# Shaping an antibody Fv against an HPt domain

Our starting design is an antibody Fv that sits across a largely helical face of an HPt domain-containing protein from Gammaproteobacteria. Every structure here is computed, and every statement about binding comes from prediction rather than measurement.

The target: MMESSEQRIAALFKSYRDDLPVRIHDLESKWEELKRGWNLPCAAEFDIACHNIAGSAPTFDLPEIGEAARVVERDIKALINGEADFNSAKVNEIDVKMHALRNSLKSSLG

The starting design: VH: EVQLVESGGGLVQPGGSLRLSCAASGFTLSDNTMHWVRQAPGKGLEWVGLILVDYGATIYDPKFQDRATISADNSKNTAYLQMNSLRAEDTAVYYCARQEYLAIEYWGQGTLVTVSS VL: DIQMTQSPSSLSASVGDRVTITCRASRDIRNSLNWYQQKPGKAPKVLIYYANRLQEGVPSRFSGSGSGTDYTLTISSLQPEDFATYYCLQHRGGLWTFGQGTKVEIK

Co-folded model of the target and the binder:
Amino acid sequence: MMESSEQRIAALFKSYRDDLPVRIHDLESKWEELKRGWNLPCAAEFDIACHNIAGSAPTFDLPEIGEAARVVERDIKALINGEADFNSAKVNEIDVKMHALRNSLKSSLG
Amino acid sequence: EVQLVESGGGLVQPGGSLRLSCAASGFTLSDNTMHWVRQAPGKGLEWVGLILVDYGATIYDPKFQDRATISADNSKNTAYLQMNSLRAEDTAVYYCARQEYLAIEYWGQGTLVTVSS
Amino acid sequence: DIQMTQSPSSLSASVGDRVTITCRASRDIRNSLNWYQQKPGKAPKVLIYYANRLQEGVPSRFSGSGSGTDYTLTISSLQPEDFATYYCLQHRGGLWTFGQGTKVEIK
Repeated sequence: MMESSEQRIAALFKSYRDDLPVRIHDLESKWEELKRGWNLPCAAEFDIACHNIAGSAPTFDLPEIGEAARVVERDIKALINGEADFNSAKVNEIDVKMHALRNSLKSSLG
Repeated sequence: EVQLVESGGGLVQPGGSLRLSCAASGFTLSDNTMHWVRQAPGKGLEWVGLILVDYGATIYDPKFQDRATISADNSKNTAYLQMNSLRAEDTAVYYCARQEYLAIEYWGQGTLVTVSS
Repeated sequence: DIQMTQSPSSLSASVGDRVTITCRASRDIRNSLNWYQQKPGKAPKVLIYYANRLQEGVPSRFSGSGSGTDYTLTISSLQPEDFATYYCLQHRGGLWTFGQGTKVEIK
């Protein structure tokens, strides 16, 4: 039996949404590693992970998750580029944004 | 600087195939969503499909689903569009484009495919 | 599939005129709509995204409005460089669909 376009898209949307909690958990784990010690390799991986969620989530009708990831991405890029300093104030700002990302997952998939 | 360069256009006979390349520079293809859009001469824009390269996942307009394949080669930072069973109405300029957030924002210059006997 | 009906198909206007172009979707697209400008021989350029957000670098005479199924692009004071074809593009639900386009001609 051939699968319709609608069935293929629905399956892809389900797969993406099922993967998001793991992807956000992995992102949170990288953030905790960075809080223990700033380093550019881990920061670059974190940045790429944020970028991927920010770019893909809107495609799957999750623009709030996309925006929350984009907000975090901007902060980490500023740190990587030397446009901001990695200090306790910046850590607190990013923590708030990471919590907002987690909350957007709960409210969007909920 | 983000750049996208399409290639592989030209004259194709009806019933033939096209395989277009989209060479990306200034960004990593695998981190992005890439689109293919076409425009027949004197006509409007028509979306063909997309690839979420990090997933290897694709979505196509249903009219192309059975004969189009979008793929990527991360080692060459290049996306591809393969279309089979070409007809005269497939004559168009084909664009590749990168999505930024909510919009298709970065476009190549396009490559012309002409389907004619 | 979501059908997009864009109107008018063409229009003529004078420099300084207010121009409006509309797109109607066959069902609610929740502001998942962008507006593009295309000049002959060039790739399209995004003007407005998410219904009403002005793209960086786009003149403020361009604005977007609407919600649900009905969306409008407005050019508040038409300039000679605004001669172009305009497209809406909806992207709700995974499929991306262009309107048919509106050719704007300067008198």

We number each chain sequentially, so positions may differ from standard antibody numbering.

In VH, CDR-H1 hydrogen-bonds to target His51, while CDR-H2 covers target Ile9, Leu12, Tyr16 and Phe60 and forms a salt bridge with target Arg23. CDR-H3 reaches target Pro58, Thr59, Glu67 and Arg70. In VL, CDR-L3 holds target Asp61 and touches target Ile9. Each trial modifies the current lead, which at first is this design.

## CDR-H2, CDR-H3 and the neighbouring VL contacts

In the first trial, VH Asp54→Glu strengthens predicted binding. Aspartate offers only the salt bridge to target Arg23. Glutamate keeps it and also rests against target Asn52, making a hydrogen bond there. One extra methylene probably lets the same charge serve two partners. This becomes the current lead.

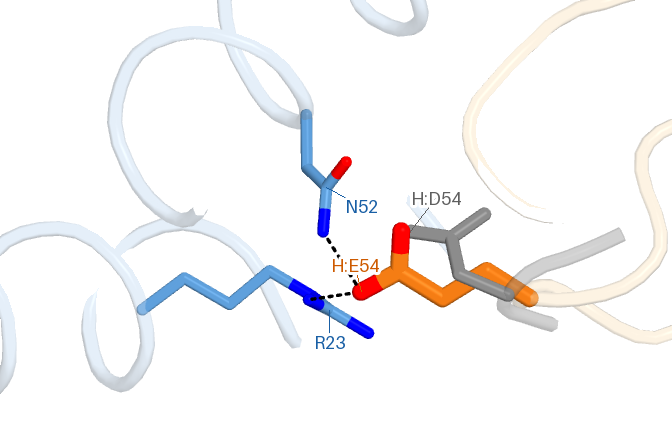
VH Asp54→Glu beside target Arg23 and Asn52, with the old side chain gray, the new one orange and target residues blue. Dashes in these pictures mark polar contacts in a single prediction; only those that persist from model to model count as bonds in the text.

Next we evaluate VH Gln99→Ile, and the result is a looser predicted binder than the current lead. Glutamine hydrogen-bonds to target Thr59, whereas isoleucine only grazes target Gly55 and Thr59. We seem to have given up a polar contact for very little packing, so Gln99 stays.

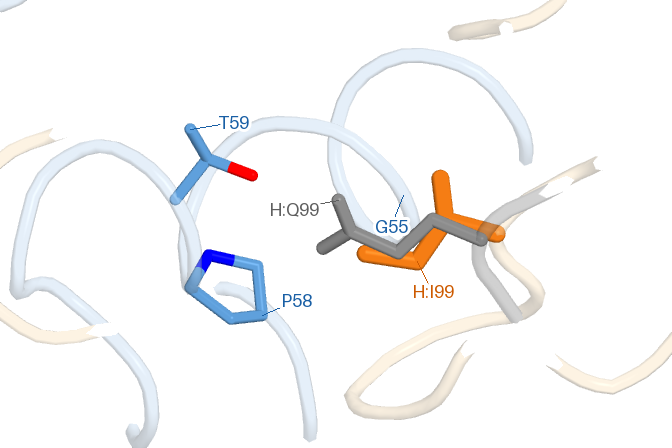
VH Gln99→Ile with target Gly55, Pro58 and Thr59.

Once VH Leu102→Tyr is introduced, the predicted interaction stays about the same. Leucine lies against target Pro58. Tyrosine adds target Pro63 and hydrogen bonds to the backbone of target Pro63 and Glu67. But next door, VH Tyr101 lets go of target Glu67 and bonds to target Glu73, so gains and losses may cancel. We keep leucine.

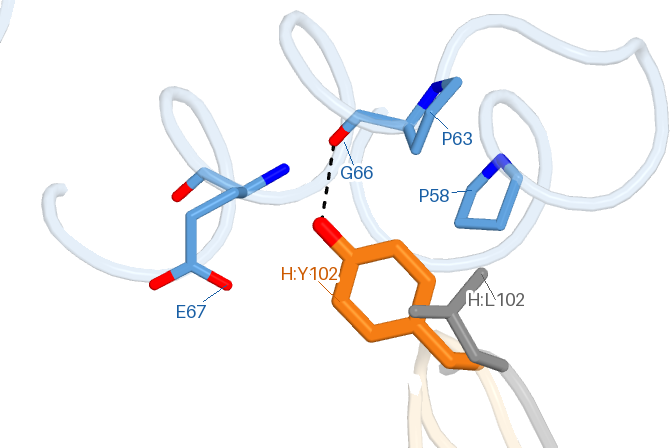
VH Leu102→Tyr with target Pro58, Pro63, Gly66 and Glu67.

VH Glu54→Asp together with VH Tyr101→His weakens predicted binding. The reversion gives up target Asn52, which the first trial suggests is costly. Tyr101 spans target Pro58, Gly66, Glu67 and Arg70, while the smaller histidine retains only Arg70. That probably hurts too, though we cannot isolate its share. Neither mutation is kept.

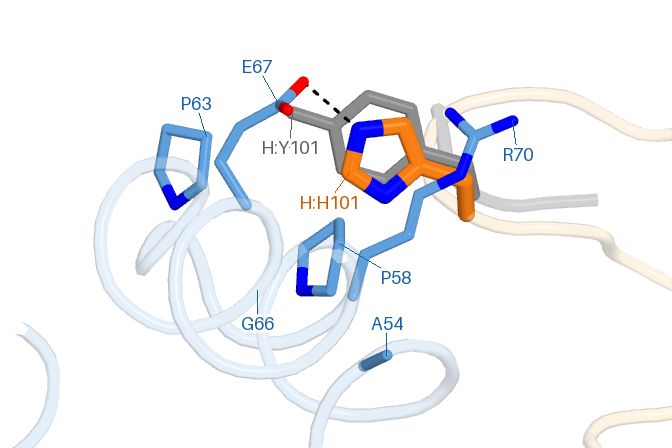
VH Tyr101→His with target Ala54, Pro58, Pro63, Gly66, Glu67 and Arg70.

Now we test VH Leu50→Tyr with VL Arg92→His, giving a far looser predicted binder. Beforehand, Leu50 just brushes target Thr59 and Arg92 forms a salt bridge with target Asp61. Afterwards, the Fv cannot be placed reliably. Crowding by the ring or loss of the charge could be responsible, and we drop both mutations.

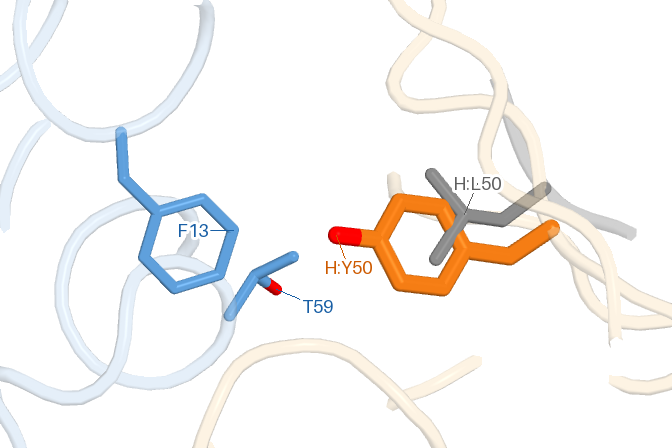
VH Leu50→Tyr with target Phe13 and Thr59.

With VH Leu52→Ile in place, the predicted interaction is essentially unaltered. Both isomers touch target Phe60, and the second contact moves from target Ser56 to Thr59. Nearby, VH Tyr55 trades target Arg23 for hydrogen bonds to target Ser15 and Tyr16. Either hydrophobic shape seems acceptable, and leucine stays.

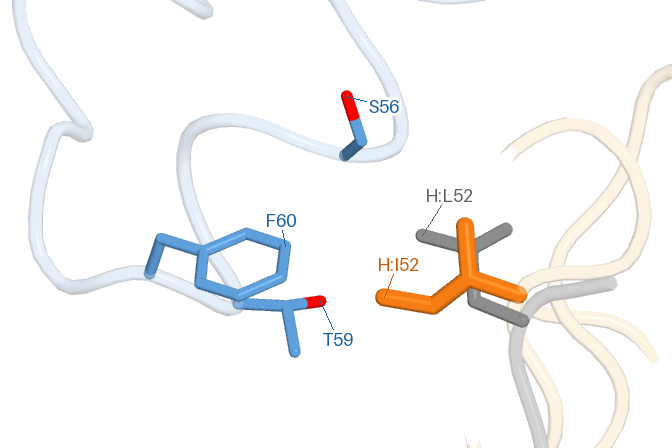
VH Leu52→Ile with target Ser56, Thr59 and Phe60.

VH Leu102→Met tightens predicted binding. Methionine keeps leucine's contact with target Pro58 and extends to target Pro63, and proline rings make good nonpolar partners for it. Tyrosine reached both as well, but the slender, flexible methionine does so without costing VH Tyr101 its contacts, which may explain the difference. This is now the current lead.

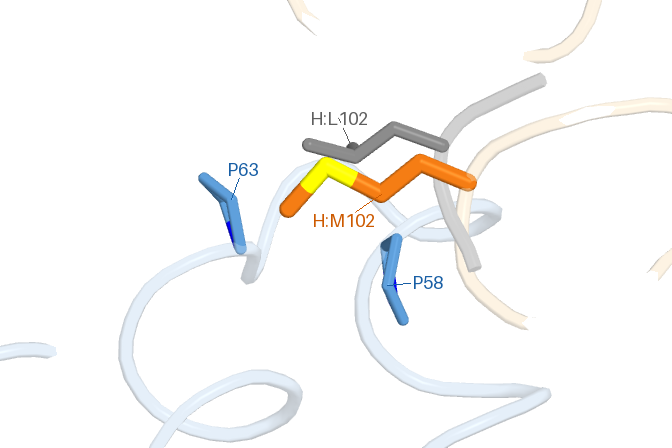
VH Leu102→Met with target Pro58 and Pro63.

## CDR-L3 and the centre of the interface

The next trial is VL Gly94→Arg, which yields a far looser predicted binder. Glycine sits in light contact with target Phe13 and Thr59. Arginine presses against target Ile9 and Phe13, and the whole Fv shifts. Despite some new contacts, VH Asn32 loses its hydrogen bond to target His51 and VH Glu54 its salt bridge to target Arg23. There appears to be too little room, so we retain glycine.

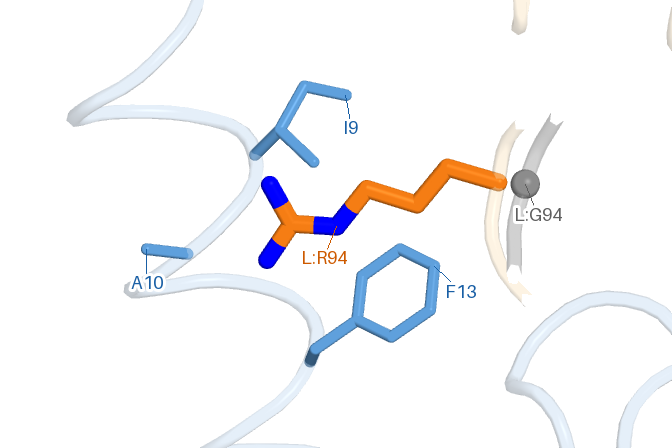
VL Gly94→Arg with target Ile9, Ala10 and Phe13, the old binder laid onto the new pose.

When VL Gly94→Pro is introduced, the predicted interaction weakens. Proline also meets target Ile9 and Phe13, but VH Ile59 and VL Leu95 both lose Ile9, and VL Gly93 loses its backbone hydrogen bond to target Asp61. Even a compact side chain seems to displace its neighbours, and polar contacts gained elsewhere do not compensate. Glycine stays.

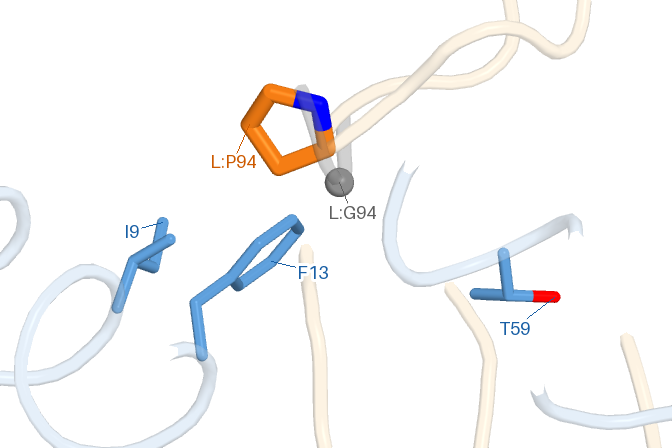
VL Gly94→Pro with target Ile9, Phe13 and Thr59.

VH Thr33→Ile combined with VH Tyr101→Phe strengthens predicted binding. Threonine only skims target Gly55, whereas isoleucine settles against target Gly55 and Thr59. Phenylalanine gives up tyrosine's hydrogen bonds to target Glu67, but keeps the ring's broad footprint and adds target Ala54. Around target Arg70, a salt bridge from VH Glu100 appears and a hydrogen bond from VL Tyr49 disappears.

Better nonpolar coverage is a plausible explanation, though we cannot credit either mutation alone. Both enter the current lead.

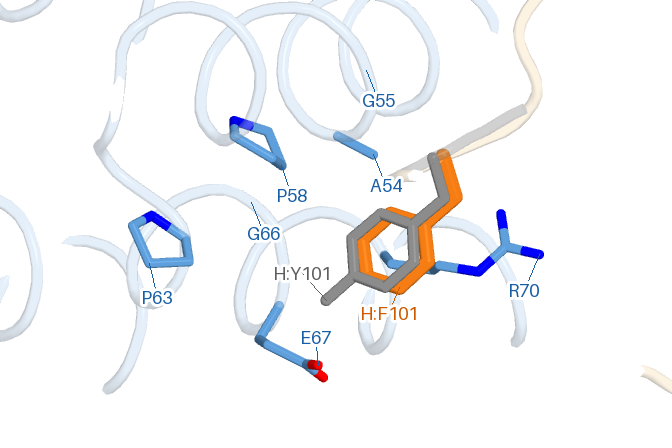
VH Tyr101→Phe with target Ala54, Gly55, Pro58, Gly66, Glu67 and Arg70.

We then evaluate VL Arg53→Lys with VL Gly94→Asp, and obtain a looser predicted binder. Lysine hardly reaches target Glu67, with which arginine forms a salt bridge. Aspartate lies against target Ile9 and Phe13 and, as with proline, VL Gly93 loses target Asp61 and VL Leu95 loses target Ile9. Either mutation could contribute, and neither is kept.

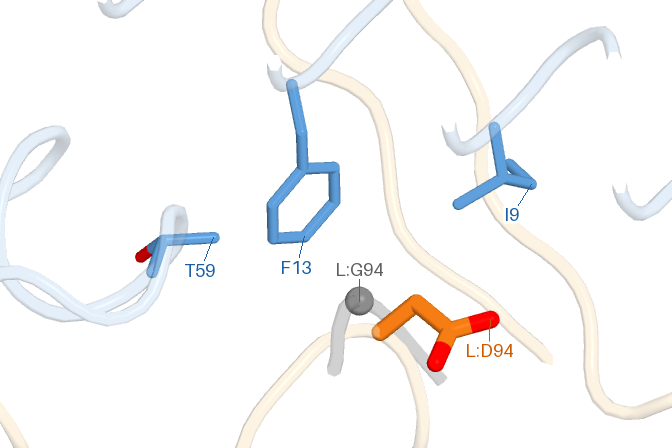
VL Gly94→Asp with target Ile9, Phe13 and Thr59.

## The VH loops and CDR-L2

Once VH Ala57→Gly is made, the predicted interaction persists much as before. Alanine's methyl group rests on target Leu12, and glycine leaves only a faint contact. That methyl apparently contributes little, but removing it gains nothing, so alanine remains.

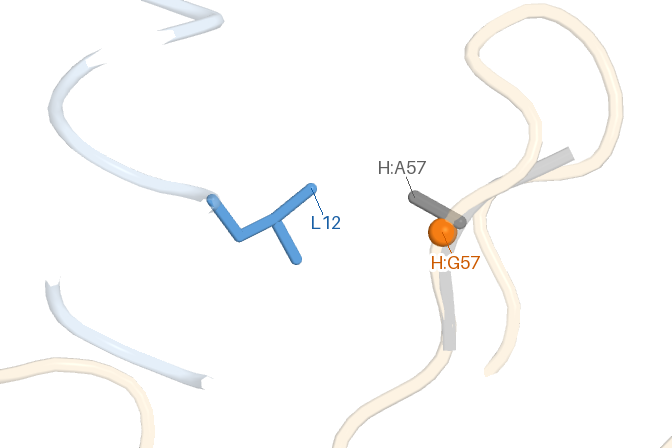
VH Ala57→Gly with target Leu12.

VH Phe101→Glu greatly weakens predicted binding. Glutamate forms a salt bridge with target Arg70, but abandons the ring's contacts with target Ala54, Pro58, Gly66 and Glu67. An ion pair seems a poor exchange for that much covered surface, especially beside the acidic Glu67. We keep phenylalanine.

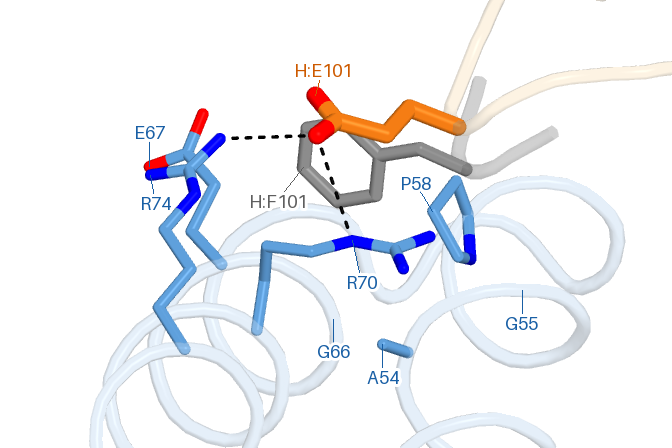
VH Phe101→Glu with target Ala54, Pro58, Gly66, Glu67 and Arg70.

Next comes VL Tyr50→Arg, and the result is about as tight a predicted binder as the current lead. Arginine preserves tyrosine's contact with target Pro63 and adds salt bridges to target Glu64 and Glu67. The contacts alone do not explain the lack of gain, though the cost of stripping water from charged groups may offset it. Tyrosine stays.

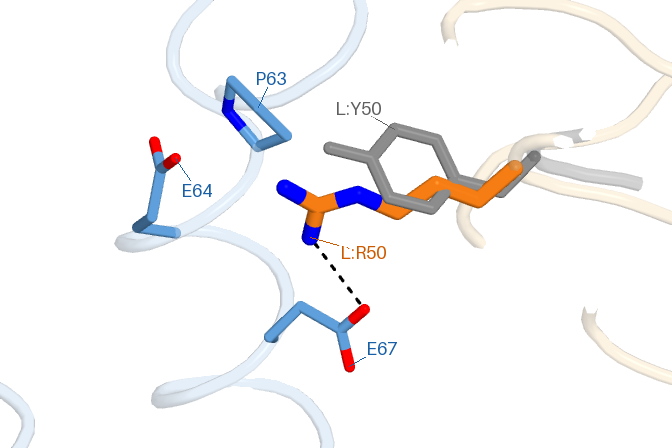
VL Tyr50→Arg with target Pro63, Glu64 and Glu67.

With VH Tyr55→Arg and VL Tyr50→Leu introduced together, the predicted interaction weakens sharply. VH Tyr55 lies against target Tyr16, Arg23 and Ser56. Arginine keeps Tyr16 and pairs with target Asp19, but brings positive charge close to target Arg23. VL Leu50 loses target Pro63, and the hydrogen bond from VH Glu54 to target Asn52 and the salt bridge from VH Glu100 to target Arg70 also go. Repulsion and lost packing may both matter, and we discard the pair.

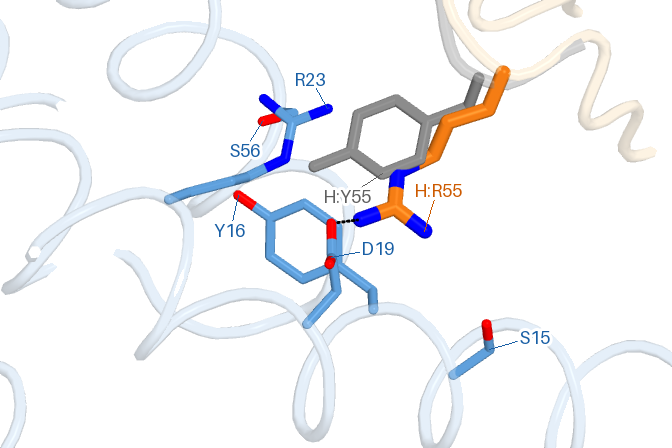
VH Tyr55→Arg with target Ser15, Tyr16, Asp19, Arg23 and Ser56.

VH Tyr55→Gly leaves predicted binding about unchanged. The ring's contacts vanish, as does the salt bridge from VH Glu54 to target Arg23, while VH Thr58 gains hydrogen bonds to target Arg8. The loop may simply find a comparable grip. So losing the ring is unlikely, by itself, to explain the previous trial. We retain tyrosine.

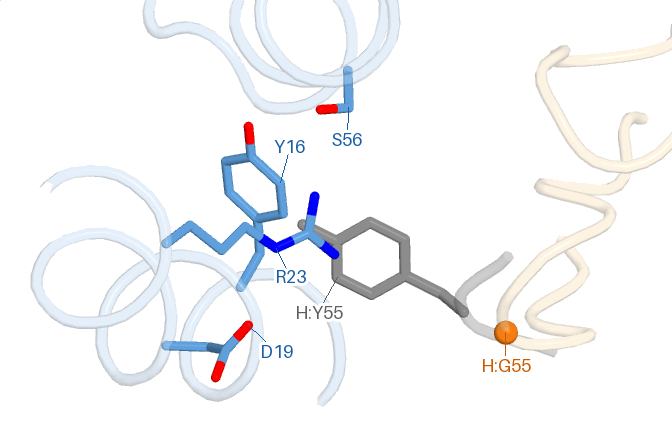
VH Tyr55→Gly with target Tyr16, Asp19, Arg23 and Ser56.

Now we test VH Asn32→Ser with VH Ile59→Arg, and get a far looser predicted binder. In the current lead, Asn32 hydrogen-bonds to target His51 and Ile59 nestles against target Ile9 and Leu12. The variant has no dependable docked structure. Serine may be too short, or arginine ill suited to that hydrophobic patch, and neither is carried forward.

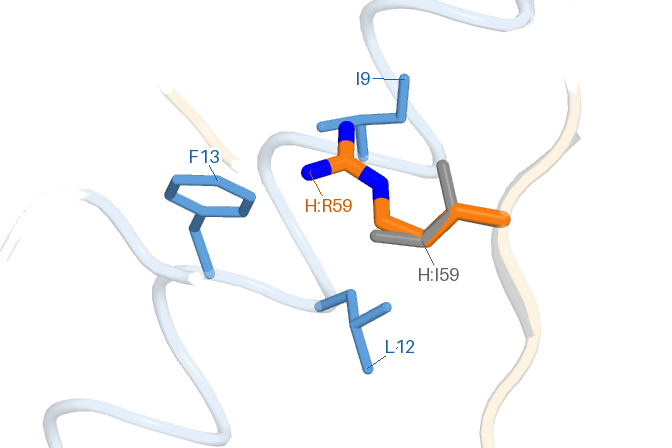
VH Ile59→Arg with target Ile9, Leu12 and Phe13, the variant laid onto the earlier design's pose.

## What this target wants from a binder

The best design overall carries four VH mutations: Thr33→Ile, Asp54→Glu, Tyr101→Phe and Leu102→Met. It is predicted to bind far better than the start, with a confidently modelled interface.

Its sequence: VH: EVQLVESGGGLVQPGGSLRLSCAASGFTLSDNIMHWVRQAPGKGLEWVGLILVEYGATIYDPKFQDRATISADNSKNTAYLQMNSLRAEDTAVYYCARQEFMAIEYWGQGTLVTVSS VL: DIQMTQSPSSLSASVGDRVTITCRASRDIRNSLNWYQQKPGKAPKVLIYYANRLQEGVPSRFSGSGSGTDYTLTISSLQPEDFATYYCLQHRGGLWTFGQGTKVEIK

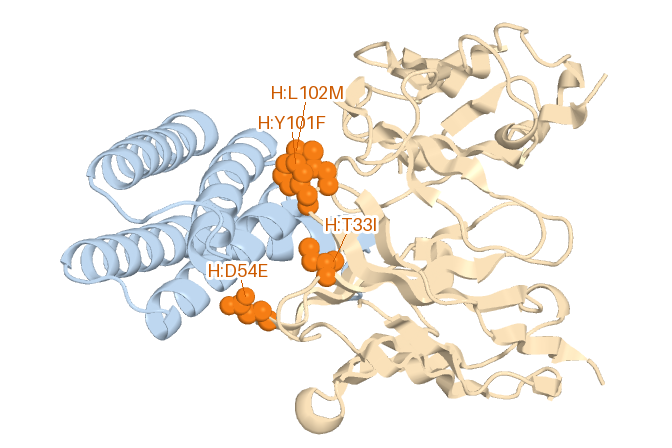
The whole final complex, with the target pale blue, the binder pale orange and side chains that differ from the start as orange spheres.

The predictions favor nonpolar coverage of the target surface around Ala54, Gly55, Pro58 and Pro63. That means a phenyl ring at VH 101, which did best as phenylalanine alongside isoleucine at VH 33, and flexible methionine at VH 102.

They also favor polar side chains with the right reach: glutamate at VH 54 for target Arg23 and Asn52, and glutamine at VH 99 for target Thr59. VH Asn32, VH Ile59, VL Arg53 and VL Arg92 look worth preserving, although each was changed only as part of a pair. VH 52, 55 and 57 and VL 50 each tolerate at least one substitution.

They argue against replacing VL Gly94, against trading the VH 101 ring for a charge and, more tentatively, against placing positive charge beside target Arg23. On this surface, a new contact tends to help when the contacts around it survive.